# Fitting a minibinder to an ASCH domain-containing protein

A tyrosine sits on a loop of this ASCH domain-containing protein, in a site it shares with several lysines and arginines. That site was the target of a 90-residue helical minibinder.

Target sequence: MADLHLHLKGEYFDQIKAGTKTHEFRSCHKWEKRLGGKSFDRIFIKRGYPKTGDVSRIIQRPWMGYERINITHPHFGLEAIEVFAIRVN

Starting binder: SGRFDAEDMKIIRAIALDAEEFDDDLGEMSQALVEIVARHGSRGEVRLAELYRRRIRSMAAIRTLLRRLVARGVTTSEGYLAVAREVANQ

The predicted pose of the binder on its target:
């Protein structure tokens, strides 16, 4: 049984909690070994790096898979990268 | 000085992995490290951790900090502060 743990910037955590952010992105280059072709039972979405039991900073969701898409980094011009778009809502 | 528990060590390793991927989240990463010191260190150690945190202002610096913490097997507030001082002072 495997669970995925994601640590997010507070802004993005808040958006997931509010239901306005449906996907979380991870670089395919860096995350291929951790995510590629794998399935999990649950995903834990965390505001930063809380200790276990800090329930206000932890959201549990079922694993709903991912898509591979290309996105552009806003701070580095038009260079697109391939990401896992992990479904979180 | 205060010894980190097993969960603190897991948090440090998680931050280290994420720091290699993300170019943003410096605040969350540095705050989590200071929180670990705050759970186990003296008031003076916590104050030093906060001072060094204010000087560690880039993702490059926090990556250096995390690489050294992992490579040296740091498990205590004193060990953390020694590495944080090195990085804070360039």
């Amino acid at each position: 049984m495997a669970d995925l743990h994601l640590h997010l910037k507070g802004e993005y955590f808040d958006q997931i909690k509010a239901g306005t952010k449906t996907h979380e992105f991870r670089s395919c280059h860096k995350w291929e070994k951790r995510l590629g072709g794998k399935s999990f039972d649950r995903i834990f979405i965390k505001r930063g790096y809380p200790k276990t039991g800090d329930v206000s900073r932890i959201i549990q969701r079922p694993w709903m898979g991912y898509e591979r898409i290309n996105i552009t980094h806003p701070h580095f011009g038009l260079e697109a990268i391939e990401v896992f778009a992990i479904r979180v809502n | 000085s205060g010894r980190f528990d097993a969960e603190d060590m897991k948090i440090i390793r998680a931050i280290a992995l994420d720091a290699e991927e993300f170019d943003d989240d410096l605040g969350e990463m540095s705050q989590a490290l200071v929180e670990i010191v705050a759970r186990h260190g003296s008031r003076g150690e916590v104050r030093l951790a906060e001072l060094y945190r204010r000087r560690i202002r880039s993702m490059a610096a926090i990556r250096t900090l995390l690489r050294r913490l992992v490579a040296r097997g740091v498990t205590t507030s004193e060990g953390y502060l020694a590495v944080a001082r090195e990085v804070a002072n360039q």

All structures and binding outcomes here were predicted by computer, and none was measured.

At the start, binder helices 1 and 2 met at that tyrosine, target Y49, while the loop between them lay against target K9. Each variant carried mutations in the binder and was compared with the parent sequence, the best design up to that point.

## E7M and M29L

Predicted affinity fell with E7M and M29L. In helix 1, E7 had formed a salt bridge with target K51 and hydrogen bonds with target T52, whereas methionine only grazed T52. In helix 2, L29 made fuller contact with target Y49. The lost polar bonds were the likelier cause, though the mutations came together.

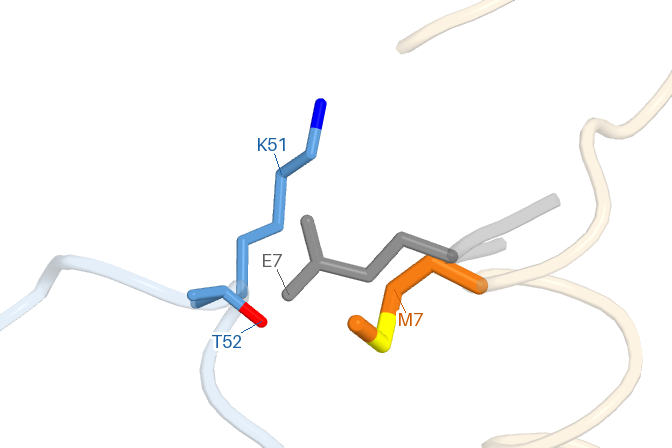
E7M beside target K51 and T52, with the old side chain gray, the new one orange and target residues blue. In every panel, a dashed line is a polar contact in that particular model; a bond that most other predictions lack is treated as absent in the text.

## E7W and E21Y

The variant with E7W and E21Y ranked lower. Aromatic rings replaced helix 1 glutamates that had bonded to target K51 and T52 (E7) and to target S27, K30 and W31 (E21). The binder could not be placed reliably, so its new contacts were unknown.

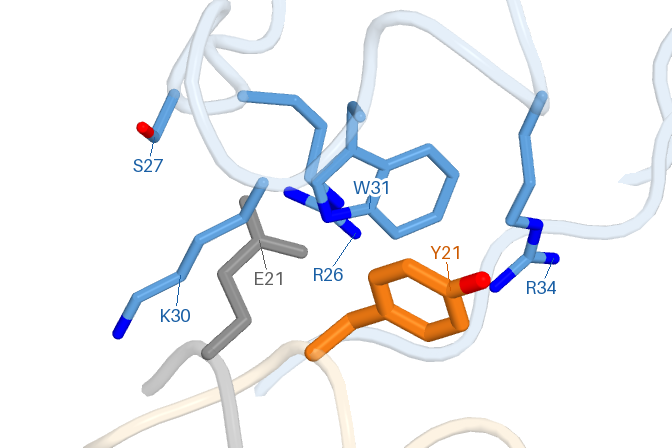
E21Y near target S27, K30 and W31.

## I15M and Y80F

Together, I15M and Y80F improved predicted binding and entered the parent sequence. Position 15 in helix 1 rested against target Y49 before and after, while position 80 in helix 5 had no lasting target contact. The contacts did not explain the gain.

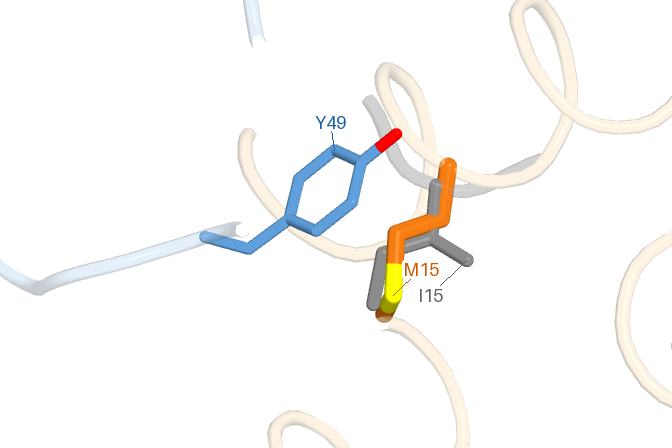
I15M beside target Y49.

## F22E

F22E raised predicted affinity and was kept. The loop phenylalanine had leaned on target R26, and glutamate formed a salt bridge with it instead. Binder L17 also gained contact with target R34, although hydrogen bonds to target G10, S27 and K30 disappeared. A polar side chain may suit this charged patch better than a hydrophobic ring.

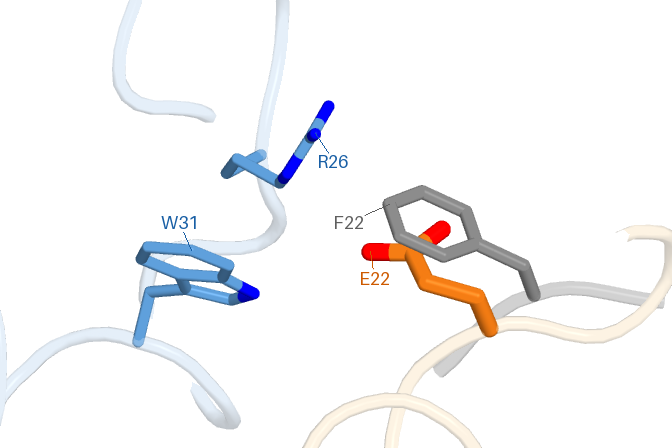
F22E with target R26 and W31.

## M15W and D25Y

Combining M15W with D25Y was predicted to be severely damaging. M15 had lain against target Y49, and loop residue D25 had brushed target K9 and Y49. Large rings may have crowded this area, but no trustworthy complex emerged to show it.

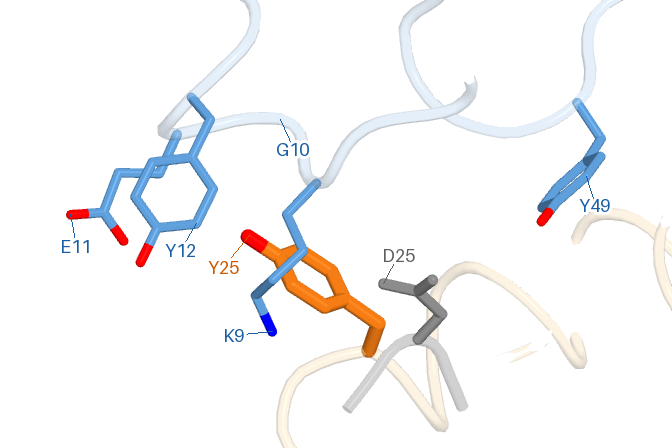
D25Y near target K9 and Y49, with the variant laid onto the earlier design's pose.

## M29I

M29I left predicted binding essentially unchanged and was not carried forward. Both side chains reached target Y49 from helix 2, suggesting some freedom in the shape of this hydrophobic contact.

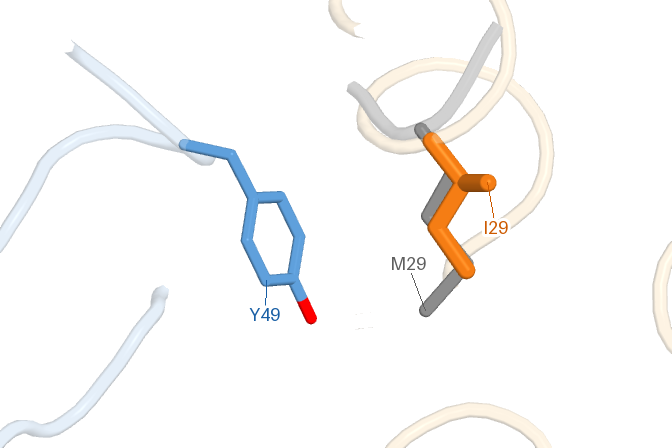
M29I beside target Y49.

## L17Y and D23E

With L17Y and D23E, predicted affinity fell sharply. Tyrosine lost the leucine's contact with target R34, while loop position 23, previously unengaged, bonded to target R26 and the backbone of target K9. The binder shifted, and its D18 lost bonds to target R34 and Y49. Those losses probably outweighed the new loop contacts.

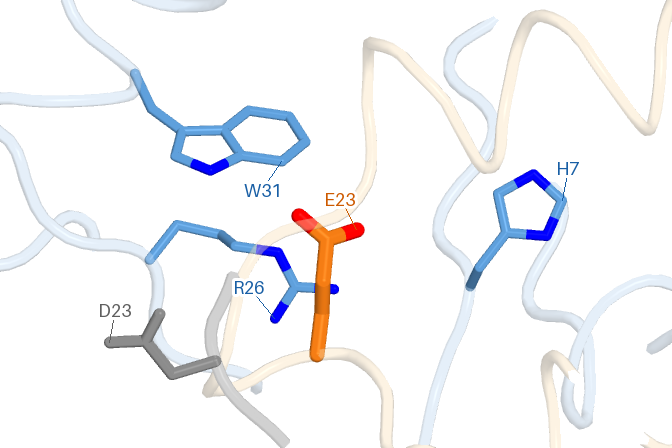
D23E near target H7, R26 and W31, with the old binder laid onto the new pose.

## E22N

E22N was predicted to be tolerated, ranking about level with the parent sequence, which kept E22. Asparagine gave up the salt bridge and only skimmed target R26 and W31. The earlier gain from F22E may therefore have owed more to replacing phenylalanine with a polar residue than to charge.

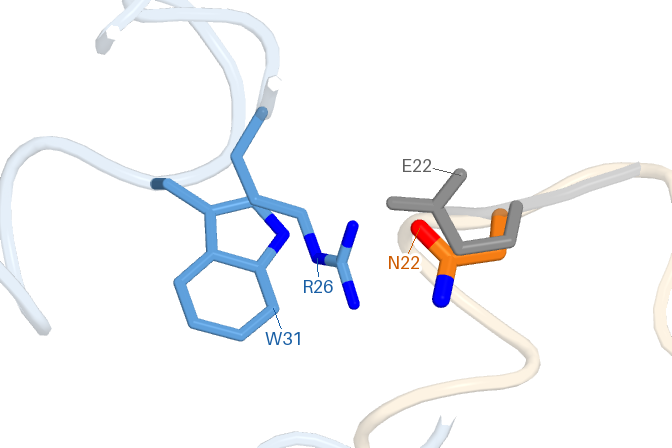
E22N with target R26 and W31.

## D18F

D18F ranked far lower. From helix 1, aspartate had made a salt bridge with target R34 and a hydrogen bond with target Y49. Phenylalanine touched both, plus target H7, but could form neither bond, and binder I11, L17 and E21 lost contacts too. This spot appeared to need a small polar group.

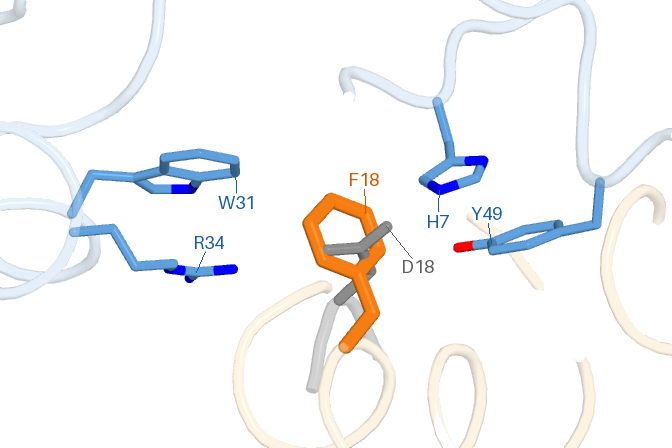
D18F among target H7, W31, R34 and Y49.

## L17D and E21Y

Predicted affinity held about steady with L17D and E21Y, and neither was retained. D17 largely lost touch with target R34. Y21 lay against target K30 and R34, perhaps compensating for the salt bridge that glutamate had made with the latter.

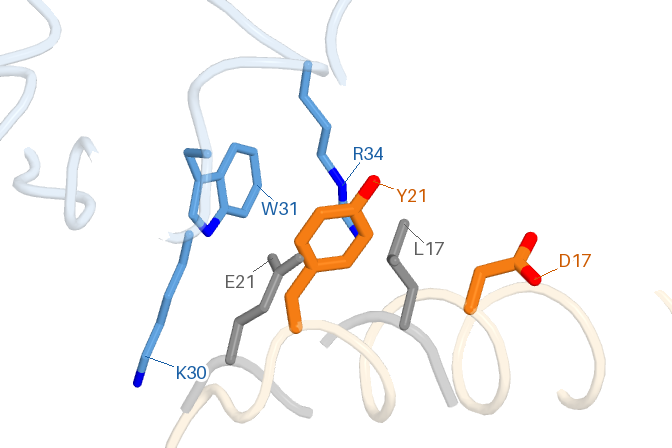
L17D and E21Y near target K30, W31 and R34.

## E7D and D25L

The variant with E7D and D25L was superior by the score and became the parent sequence. The shorter D7 preserved the bonds to target K51 and T52. L25 settled against target L8 and K9, where aspartate had made only glancing contact, and binder E28 regained its hydrogen bond to the backbone of target G10. Leucine plausibly suited the hydrocarbon stem of the lysine, but neither mutation was tested alone.

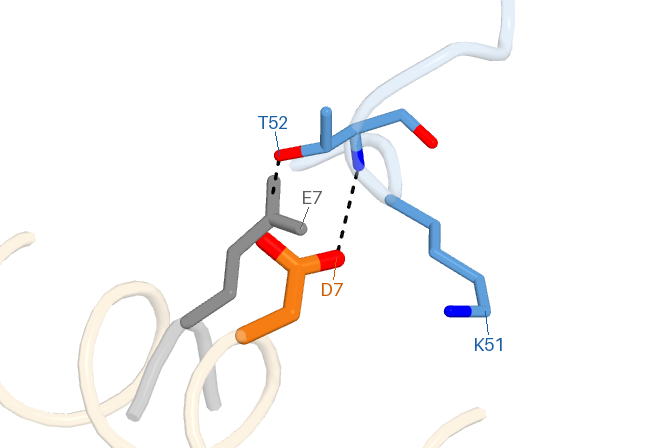
E7D beside target K51 and T52.

## A14H and E22W

A14H and E22W reduced predicted binding. In helix 1, H14 traded contact with target Y49 for a hydrogen bond to target H7. W22 touched a broad target patch including F25, H73 and F76, but lost glutamate's bonds to target R26 and W31. Salt bridges to target K9 and R34 also vanished, and the added surface apparently did not make up the difference.

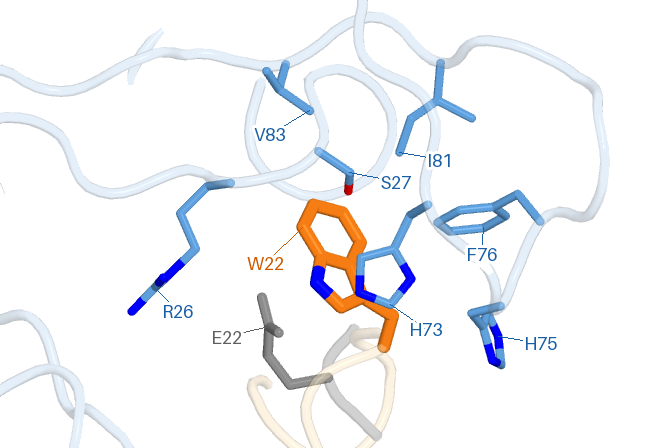
E22W near target R26, H73, H75 and F76, with the old binder laid onto the new pose.

## D7P and R39K

The pairing of D7P and R39K was inferior by the score. Proline could not reproduce aspartate's bonds to target K51 and T52. In helix 2, K39 lost the contact that arginine had made with the similarly charged target K51. Any relief from repulsion seemed too small to offset the losses.

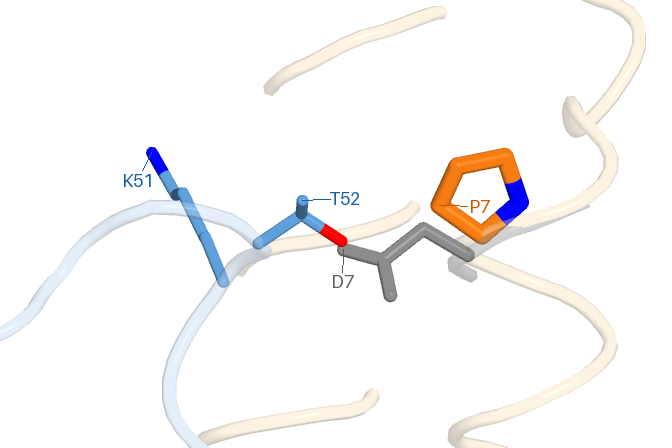
D7P beside target K51 and T52.

## E28A and A32K

Predicted affinity dropped when E28A and A32K were introduced into helix 2. A28 still touched target Y49 but no longer reached target K9, G10 or G48. K32 added a hydrogen bond to the backbone of target Y49, while binder E35 lost its salt bridge with target R57. A more positive helix may be a poorer match for this basic surface.

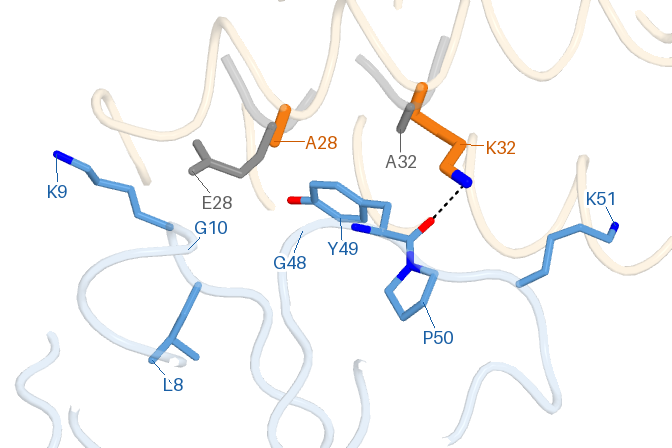
E28A and A32K near target K9, G10, G48 and Y49.

## S77V

S77V made no appreciable difference to predicted binding and was not adopted. Neither serine nor valine at this helix 5 position engaged the target consistently.

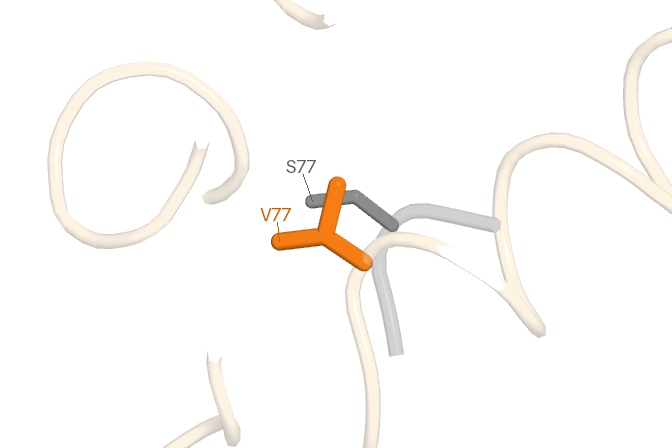
S77V, with no target residue close enough to draw.

## L17F and R39A

Predicted binding was greatly reduced by L17F and R39A. Their predecessors had touched target R34 and K51, respectively, and both contacts were lost. The binder moved, breaking salt bridges from its D18 and E21 to target R34 and from its E22 to target R26. The resemblance to the L17Y variant suggested that a ring fitted poorly here, though both variants carried a second mutation.

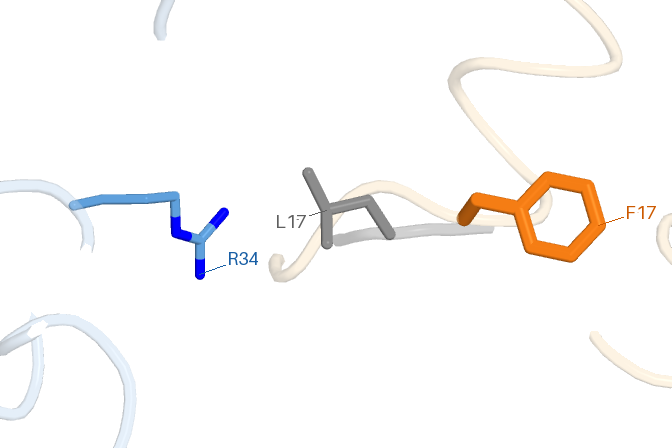
L17F beside target R34.

## E21K and D23K

The charge reversals E21K and D23K ranked about the same as the parent sequence, which stayed in place. Salt bridges to target R34 and K30 were lost, including the one from binder D18, while K21 lay along target K30 and W31. The contacts did not explain this tolerance.

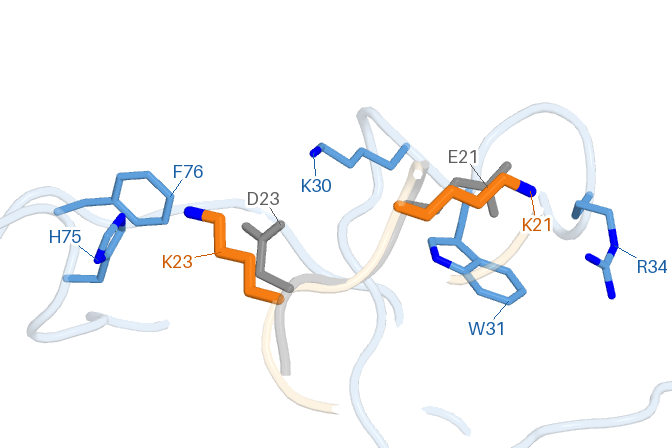
E21K and D23K near target K30, W31 and R34.

## The final design

The best design carried E7D, I15M, F22E, D25L and Y80F. It ranked far higher than the start, and its interface was predicted with confidence.

Final binder: SGRFDADDMKIIRAMALDAEEEDDLLGEMSQALVEIVARHGSRGEVRLAELYRRRIRSMAAIRTLLRRLVARGVTTSEGFLAVAREVANQ

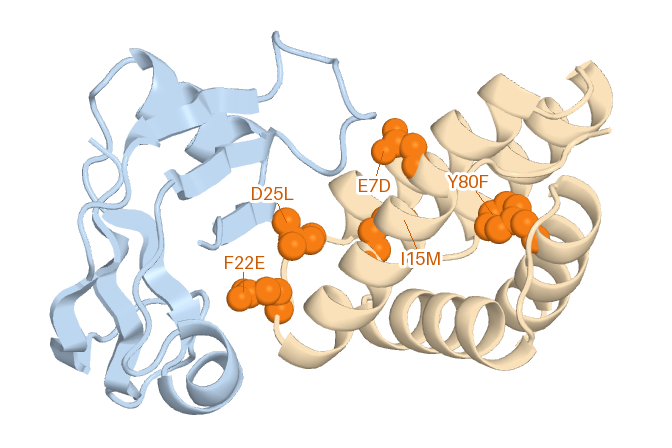
The final complex, with the target pale blue, the binder pale orange and side chains that differ from the start as orange spheres.

## What this target wants from a binder

The predictions favored hydrophobic side chains around target Y49, supplied by binder I11, A14, M15, M29 and A32, with binder D18 hydrogen bonding to the tyrosine. That bond, or aspartate's small size, may matter more than its salt bridge. They also favored an acid at binder position 7 facing target K51 and T52, and a polar residue at position 22 facing target R26. The best design placed its L25 against target L8 and K9, and its E28 by the backbone of target G10.

The clearest thing to avoid was phenylalanine at binder position 18. Rings at position 17, the M15W and D25Y pair, and a more positive helix 2 also fared poorly, though only in double mutants. Binder positions 21 and 23 tolerated a joint charge reversal, so even this basic site did not call for every possible salt bridge.